An arginine on one of the target's loops stands out at this site, with a tyrosine beside it and the charged and leucine side chains of nearby strands and a helix around it. The target is the C-terminal treble-clef zinc-finger domain of an elongation factor G-binding protein, and its partner is an 89-residue minibinder. All structures and effects on binding here are computed, not measured.

The target sequence: MQPLTEREIRSSFVNCSKGDAKRMPIPRDLDAQPWDDLDFFGWNDRSMPGRAYLVTPHEDRLVGIAMRYETGGSGRAQLCSICLTTHTGSGVSLLTAKKTGESGRRGNTVGIYMCTDLACSLYARNKRRPALGNRYREDLTDEQKAERVRTNLSAFIDRLSS

The starting binder: NSVTLRKSDTVRQAKEKLKAMVAKRGITQVDVQPVPDDDSTEEVTEDDPLDGMKVVYQTIENGKFRNPFLIDHRGGSDSTVVPPPPPNQ

Backbone model:
């Protein structure tokens, strides 16, 4: 994806207040991010465990999503729904996001199991190694695995406004 | 229109059934990933049965993935799988 500015990130959020978007922590190292290898930019809140954010291109605009998850790991291996990487412990979390619009104002949410570190694009490109490795050898190119990340994330974003 | 995936089916057999199912709609490519429900690092092979696993599949149409489908065999039941709806309809 193209590099993002702090202003673009803060103005992209669709499921939180303008005040929340103004106050959210954004990594200071935006210029150092591997933008060419990212399908989305995601990060955890360093000061408030169990809060996460992501921003991605979607339908010719940026879409930012604020999410929450319960901290603490499972003893079982779990699958990320975005990149299909298997992790143990707390490597996969159930991330929940408020729906957009009236539904979100009524408190409705959607959830997804995904990489807690939000590094799905890097796992798909073999630029980050999961602790369990790859148990099944896929017959897909790196570009096909990246397209799978984009497709699966787009499907989740569409659930926010359904 | 639908296909039955049995817990005794191998990964290979599941891939063949899913490919045959979507071929009736002119879809030539599927991505099928078995997901074991354990913390082993042991490789999953094409001859392993689906029993105790989930299966994720997506169609690939003109280089684009469709929304994923989760098929869960951990409960010991057979699964009936339906093809995804056609694009743009």
């Amino acid at each position: 994806m193209q590099p993002l500015t702090e202003r673009e990130i803060r103005s992209s959020f669709v499921n939180c207040s303008k005040g929340d978007a103004k106050r959210m922590p954004i990594p200071r190292d935006l210029d150092a991010q591997p933008w060419d290898d990212l399908d989305f930019f995601g990060w955890n809140d360093r000061s408030m465990p169990g809060r996460a954010y992501l921003v991605t291109p979607h339908e010719d605009r940026l879409v930012g999503i604020a999410m929450r998850y319960e901290t603490g790991g499972s003893g079982r291996a779990q699958l990320c729904s975005i990149c299909l990487t298997t992790h143990t412990g707390s490597g996969v979390s159930l991330l929940t996001a408020k729906k957009t619009g009236e539904s979100g104002r009524r408190g409705n949410t959607v959830g997804i199991y995904m990489c807690t570190d939000l590094a799905c694009s890097l796992y798909a490109r073999n630029k980050r190694r999961p602790a369990l490795g790859n148990r099944y050898r896929e017959d897909l190119t790196d570009e096909q695995k990246a397209e799978r990340v984009r497709t699966n994330l787009s499907a989740f974003i569409d659930r926010l406004s359904s | 229109n639908s296909v039955t995936l049995r817990k005794s089916d191998t990964v290979r057999q599941a891939k063949e059934k899913l490919k045959a199912m979507v071929a009736k709609r002119g879809i030539t490519q599927v991505d099928v990933q078995p997901v074991p429900d354990d913390d082993s690092t042991e490789e999953v092979t094409e001859d392993d049965p689906l029993d105790g696993m989930k299966v994720v599949y997506q169609t690939i149409e003109n280089g684009k993935f469709r929304n994923p489908f989760l098929i869960d065999h951990r409960g010991g039941s057979d699964s009936t799988v339906v093809p995804p709806p056609p694009p743009n309809q």

That arginine is the target's R135, and the tyrosine is Y136. Each step mutates the reference, meaning the best binder so far, and is judged against it.

What happens with V44E, in a loop of the binder? It is predicted to impair binding severely. V44 pairs its backbone with the target's R135 and rests its side chain on Y136, whereas the mutant has no reliable placement. A charged group is probably a poor substitute for a small hydrophobic one against that ring.

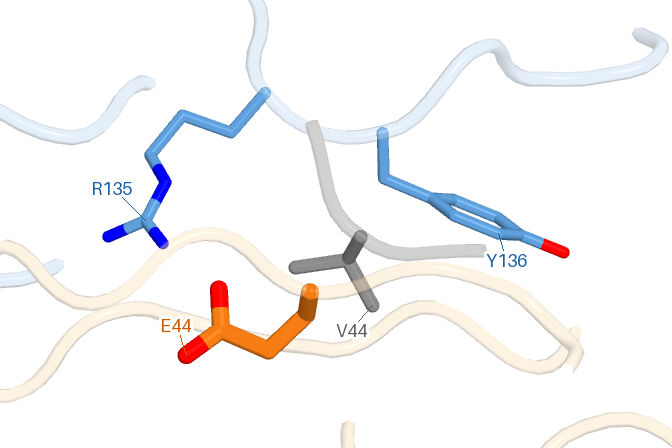
V44E overlaid on the reference pose near R135 and Y136, with the old side chain gray, the new one orange and target residues blue. Only one of the repeated predictions is pictured each time, with dashes for its possible hydrogen bonds; some don't hold up in repeat predictions, and the text doesn't count them.

How does D38E, in the same loop, fare? It is expected to hurt. D38 forms a salt bridge with the target's R135, and with glutamate the binder's position becomes uncertain. The charge is unchanged, so the reach of the side chain seems to matter.

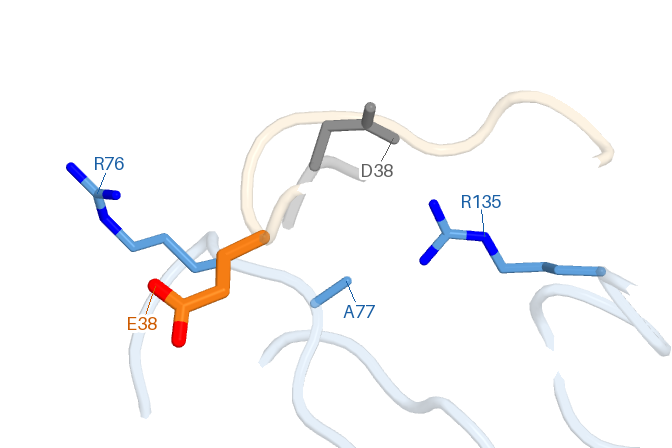
D38E with the target's R76, A77 and R135.

And D38G+F65L? The pair is predicted to impair binding, and no dependable pose emerges. Glycine cannot bridge to the target's R135. Leucine shrinks the ring on the binder's fourth strand that lies against the target's L140, Q144, E147, R148 and T151. Either loss could be responsible.

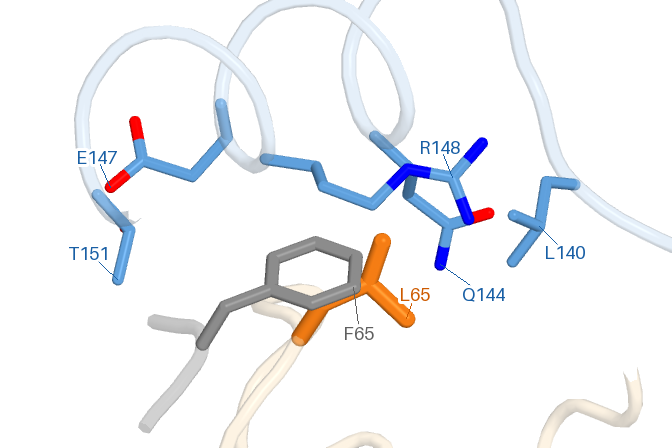
F65L with the target's L140, Q144, E147, R148 and T151.

What does Q29E do on the second strand? Predicted binding is essentially unchanged. Q29 only grazes the target's Q144, and glutamate makes no lasting contact, so there is apparently little to lose. The binder's R74 also comes near the target's like-charged R76. The starting design remains the reference.

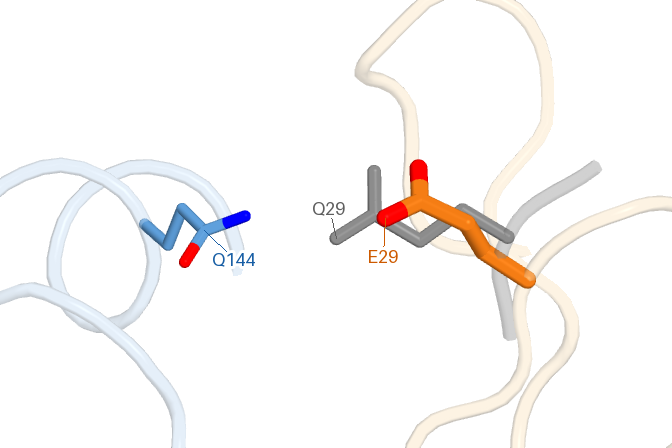
Q29E with the target's Q144.

Where does D39Q+P68Q take us? It is predicted to improve binding, and becomes the reference. In the loop, D39 merely brushes the target, while the longer, neutral Q39 hydrogen-bonds to the backbone of the target's G75 and lies against T88. On the fourth strand, P68 rests on the target's N152, while Q68 hydrogen-bonds to the backbone of S81. Elsewhere, the binder's D37 gains a backbone pairing with the target's A77, and the binder's E46 and V56 settle against Y136 and L84. Glutamine can donate hydrogen bonds that neither old side chain could, which may explain the gain, though the credit cannot be divided.

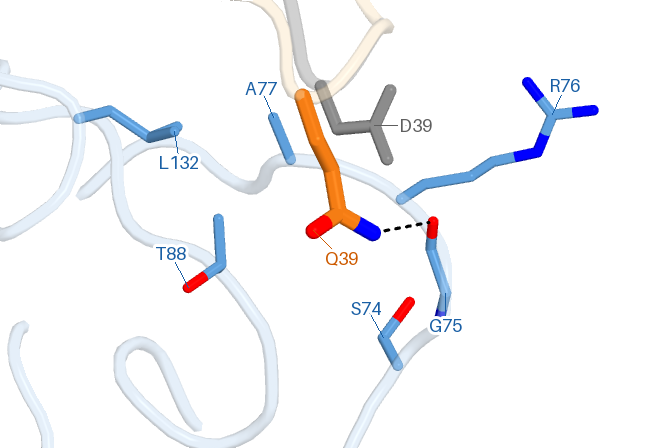
D39Q with the target's S74, G75, R76, A77, T88 and L132.

What follows from Q33D+E46R? Together they are expected to hurt badly. Q33, on the second strand, touches the target's L84 and hydrogen-bonds to its backbone, while E46, in the loop, hydrogen-bonds to the target's Y136. The mutant cannot be placed with confidence. Aspartate may be too short and too negative near the target's E138, and arginine reverses the charge beside Y136.

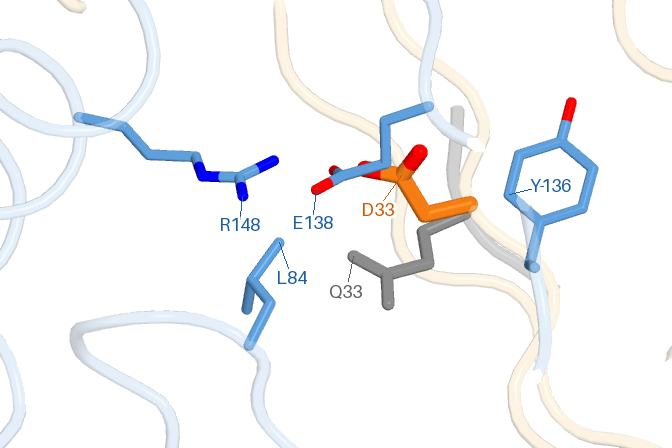
Q33D overlaid on the reference pose, with the target's L84, Y136, E138 and R148.

How about Q29E+E42L? The predicted damage to binding is large, and the pose is left in doubt. Q29E was neutral in the starting design, so suspicion falls on E42L. Yet E42 bonds to the target's R135 through its own backbone, which leucine also has. The contacts do not explain the loss, though the loop may need a polar or acidic residue here.

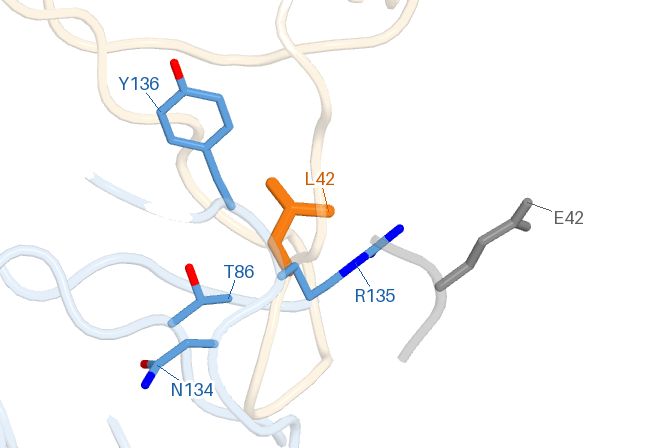
E42L overlaid on the reference pose, with the target's T86, N134, R135 and Y136.

What comes of P34D+V44F? This step is predicted to impair binding. P34, on the second strand, and V44 both press on the target's Y136, and the variant has no trustworthy pose. One mutation brings charge to that ring and the other brings bulk, so either could spoil the fit.

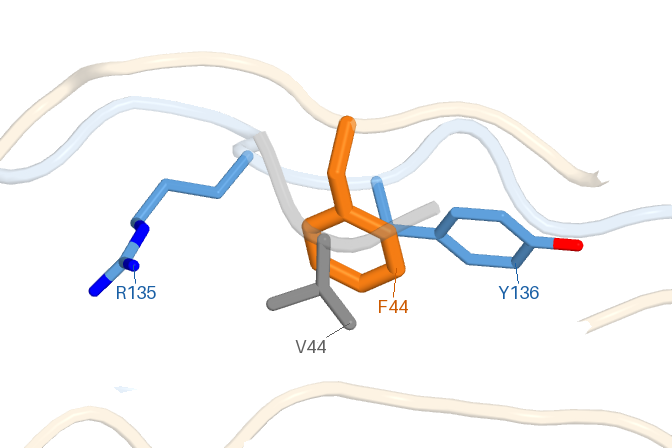
V44F with the target's R135 and Y136.

What about the loop mutations D37W+E46I? They are expected to hurt greatly. In the reference, D37 makes a salt bridge with the target's R76 and pairs with the backbone of A77, while E46 hydrogen-bonds to Y136. The variant's placement is unresolved. Neither hydrophobic side chain can supply a carboxylate's polar bonds, a plausible reason for the drop.

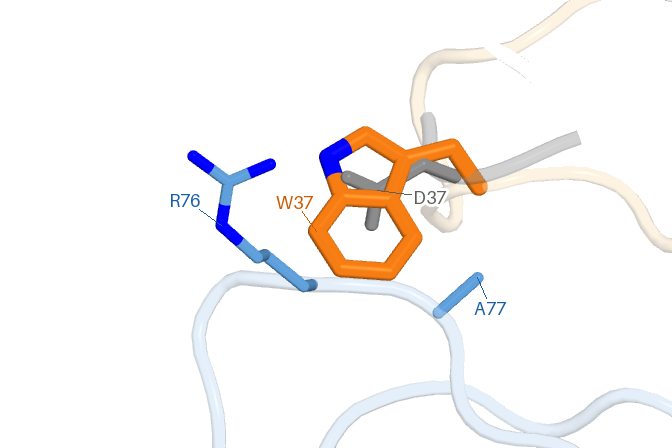
D37W overlaid on the reference pose, with the target's R76 and A77.

Suppose an acid shifts along the loop, as in D38Q+S40D? Binding is predicted to be strongly impaired, with no convincing pose. D38 and the backbone of S40 both hold the target's R135. Glutamine gives up the salt bridge, and an aspartate two places along does not appear to compensate.

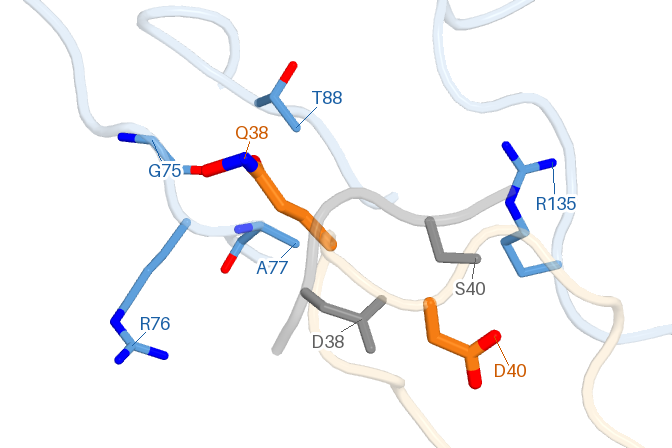
D38Q+S40D with the target's G75, R76, A77, T88 and R135.

What does Q33K do by itself? It is predicted to improve binding greatly, and is carried forward. Like glutamine, lysine touches the target's L84 and hydrogen-bonds to its backbone, but it also lies along E138 and forms a salt bridge with it. The binder's D31 now contacts E138 too, and its Q68 trades the bond to the target's S81 for one to N152. A long chain with a positive tip seems well matched to a leucine with a glutamate nearby.

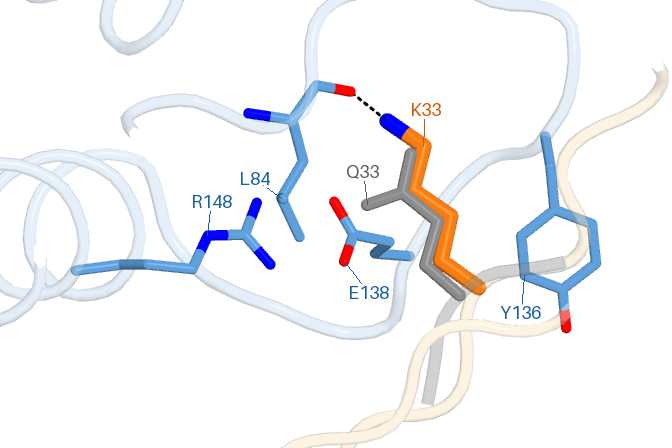
Q33K with the target's L84, Y136, E138 and R148.

And shortening an acid, with E42D? This is expected neither to help nor to hurt, so the reference stands. Aspartate keeps the backbone hydrogen bond to the target's R135. Side-chain length appears to matter less here than at position 38.

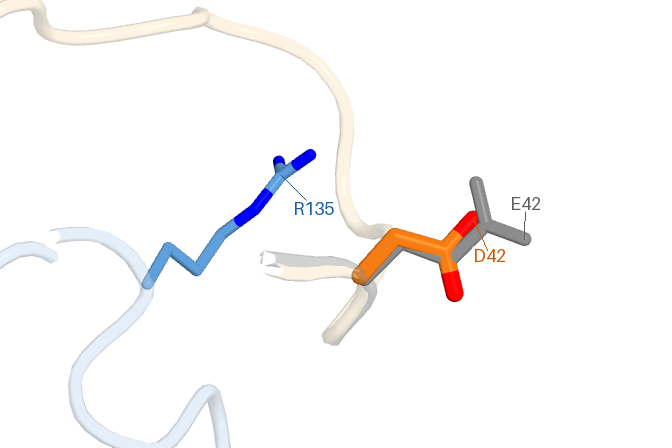
E42D with the target's R135.

How does D31N+R74Y turn out? The pair is expected to help, and becomes the reference. D31, on the second strand, forms a salt bridge with the target's R148 but sits close to the like-charged E138. N31 gives up the bridge, hydrogen-bonds to E138 and stays against L140. The binder's Q58 gains a hydrogen bond to R148, and its Q39 now touches the target's R76 and A77. Relief of repulsion is a likely reason. Loop position 74 makes no persistent contact before or after, but a contribution from it cannot be excluded.

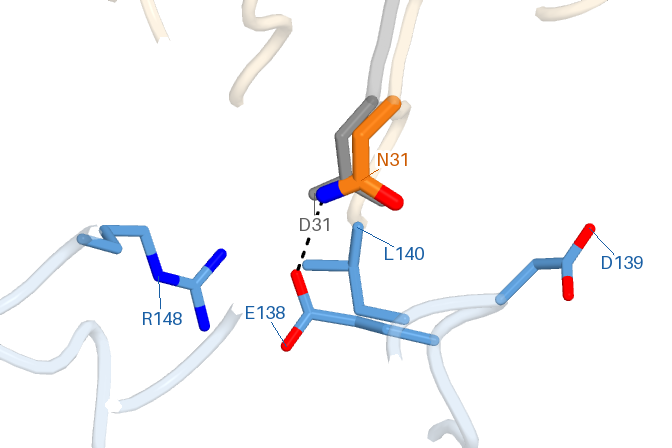
D31N with the target's E138, D139, L140 and R148.

What of R25K, in the binder's first helix? Predicted binding stays about level, and the mutation is not kept. Neither residue holds on to the target and the charge is conserved, so the interface probably sees no difference.

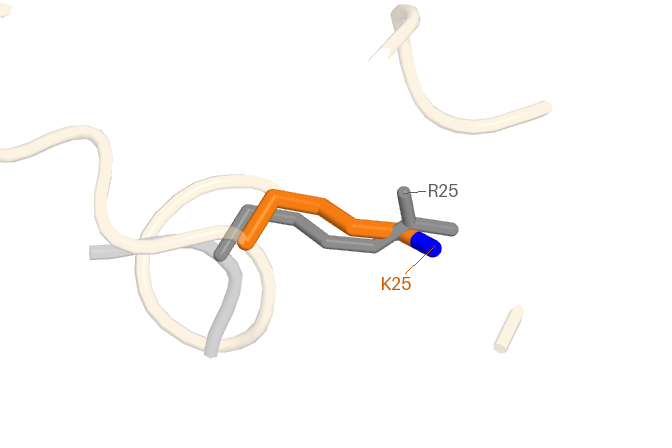
R25K, with no target residue near enough to be drawn.

What does V32F+Q68V bring? It is predicted to impair binding. On the second strand, valine and phenylalanine alike only skim the target's Y136. Q68, however, hydrogen-bonds to both the S81 backbone and N152 of the target in this reference, and valine keeps neither bond. The binder's K33 also loses its bond to the target's L84. The missing amide is the likelier cause, although it is not tested alone.

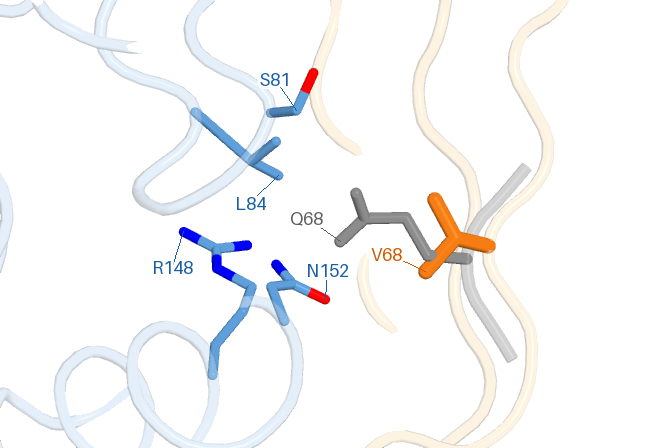
Q68V with the target's S81, L84, R148 and N152.

What happens with K33M+K54D? The combination is expected to hurt. Methionine still lies against the target's L84 and E138, but lacks lysine's hydrogen bond and salt bridge. The binder's Q39 also slips away from the target's R76 and A77. Position 54, on the third strand, has no stable contact either way, which suggests that lysine's charged tip at 33 matters beyond its packing.

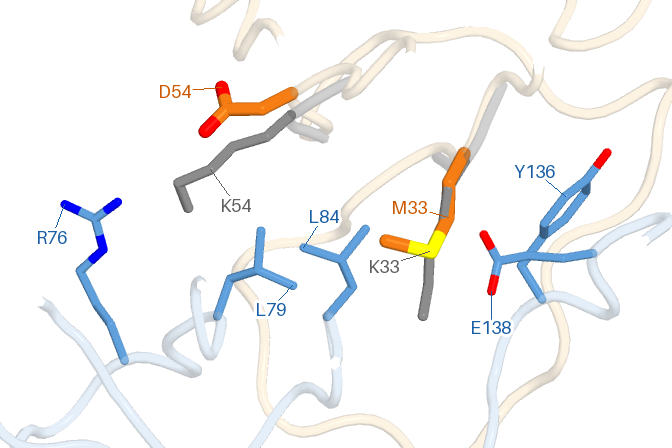
K33M+K54D with the target's R76, L79, L84, Y136 and E138.

What does removing a side chain do, in S40G? It leaves predicted binding much the same, and the reference is retained. Glycine preserves the backbone hydrogen bond to the target's R135, so the serine hydroxyl seems dispensable.

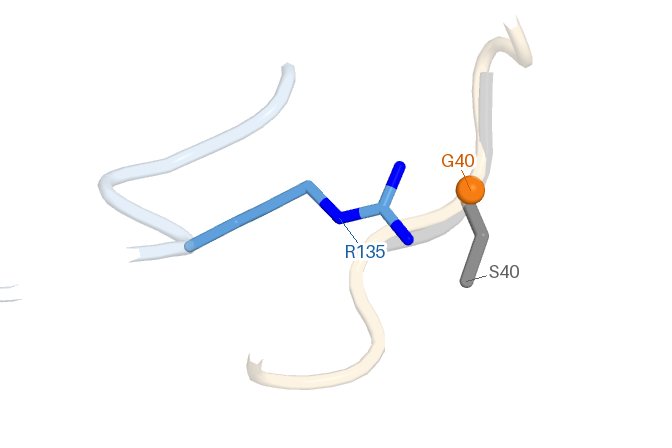
S40G with the target's R135.

And S40Y+F65Q? These are predicted to impair binding. Y40 loses the bond to the target's R135, and the binder's D38 loses its salt bridge there. The binder's D37 and Q39 also give up contacts with the target's A77 and R76. Q65 exchanges the ring's packing on the target's L140, Q144 and R148 for a hydrogen bond to N152. New contacts from the binder's P36, V56 and Q58 do not make up the difference. Bulk may distort the loop, or the ring may be missed, or both.

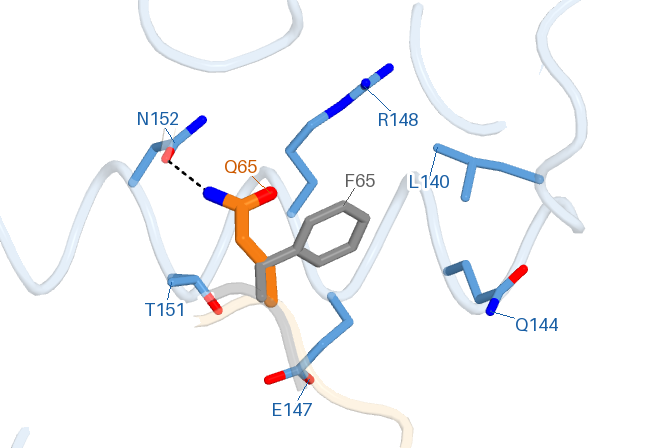
F65Q with the target's L140, Q144, E147, R148, T151 and N152.

The best design overall carries D31N+Q33K+D39Q+P68Q+R74Y. It has a confidently modelled interface and is predicted to bind far better than the start.

Its sequence: NSVTLRKSDTVRQAKEKLKAMVAKRGITQVNVKPVPDDQSTEEVTEDDPLDGMKVVYQTIENGKFRNQFLIDHYGGSDSTVVPPPPPNQ

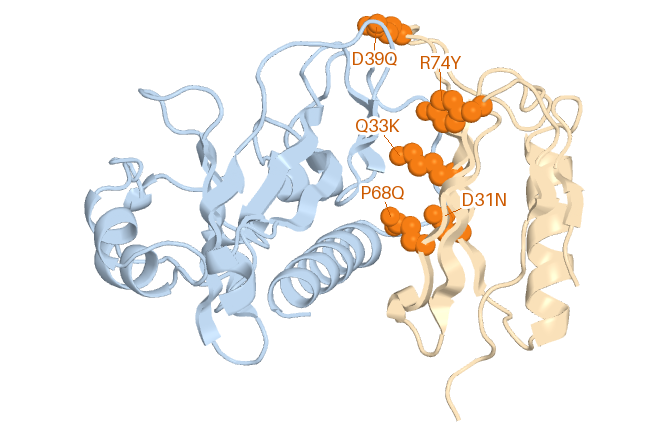
The final complex, with the target pale blue, the binder pale orange and the side chains that differ from the start as orange spheres.

So what does this target want? The predictions favor a binder loop that holds the target's R135 with a short acid at 38 and with backbone bonds from 40, 42 and 44. Serine or glycine serves at 40, and either acid at 42. Around the target's Y136, they favor compact nonpolar residues at 34 and 44, with hydrogen bonds from the binder's K15 and E46. Facing the target's L84 and E138, lysine at 33 gives the clearest single gain, and a neutral amide at 31 appears to suit its neighbor. The favored design also has aspartate at 37 and glutamine at 39 along the target's G75 to A77, phenylalanine at 65 against L140, Q144 and R148, and glutamine at 68 reaching S81 and N152.

The predictions argue against glutamate at 38 or 44. More tentatively, since these mutations come in pairs, they disfavor large or hydrophobic replacements in the binder's loop, loss of the positive charge at 33 or the amide at 68, and removal of the ring at 65.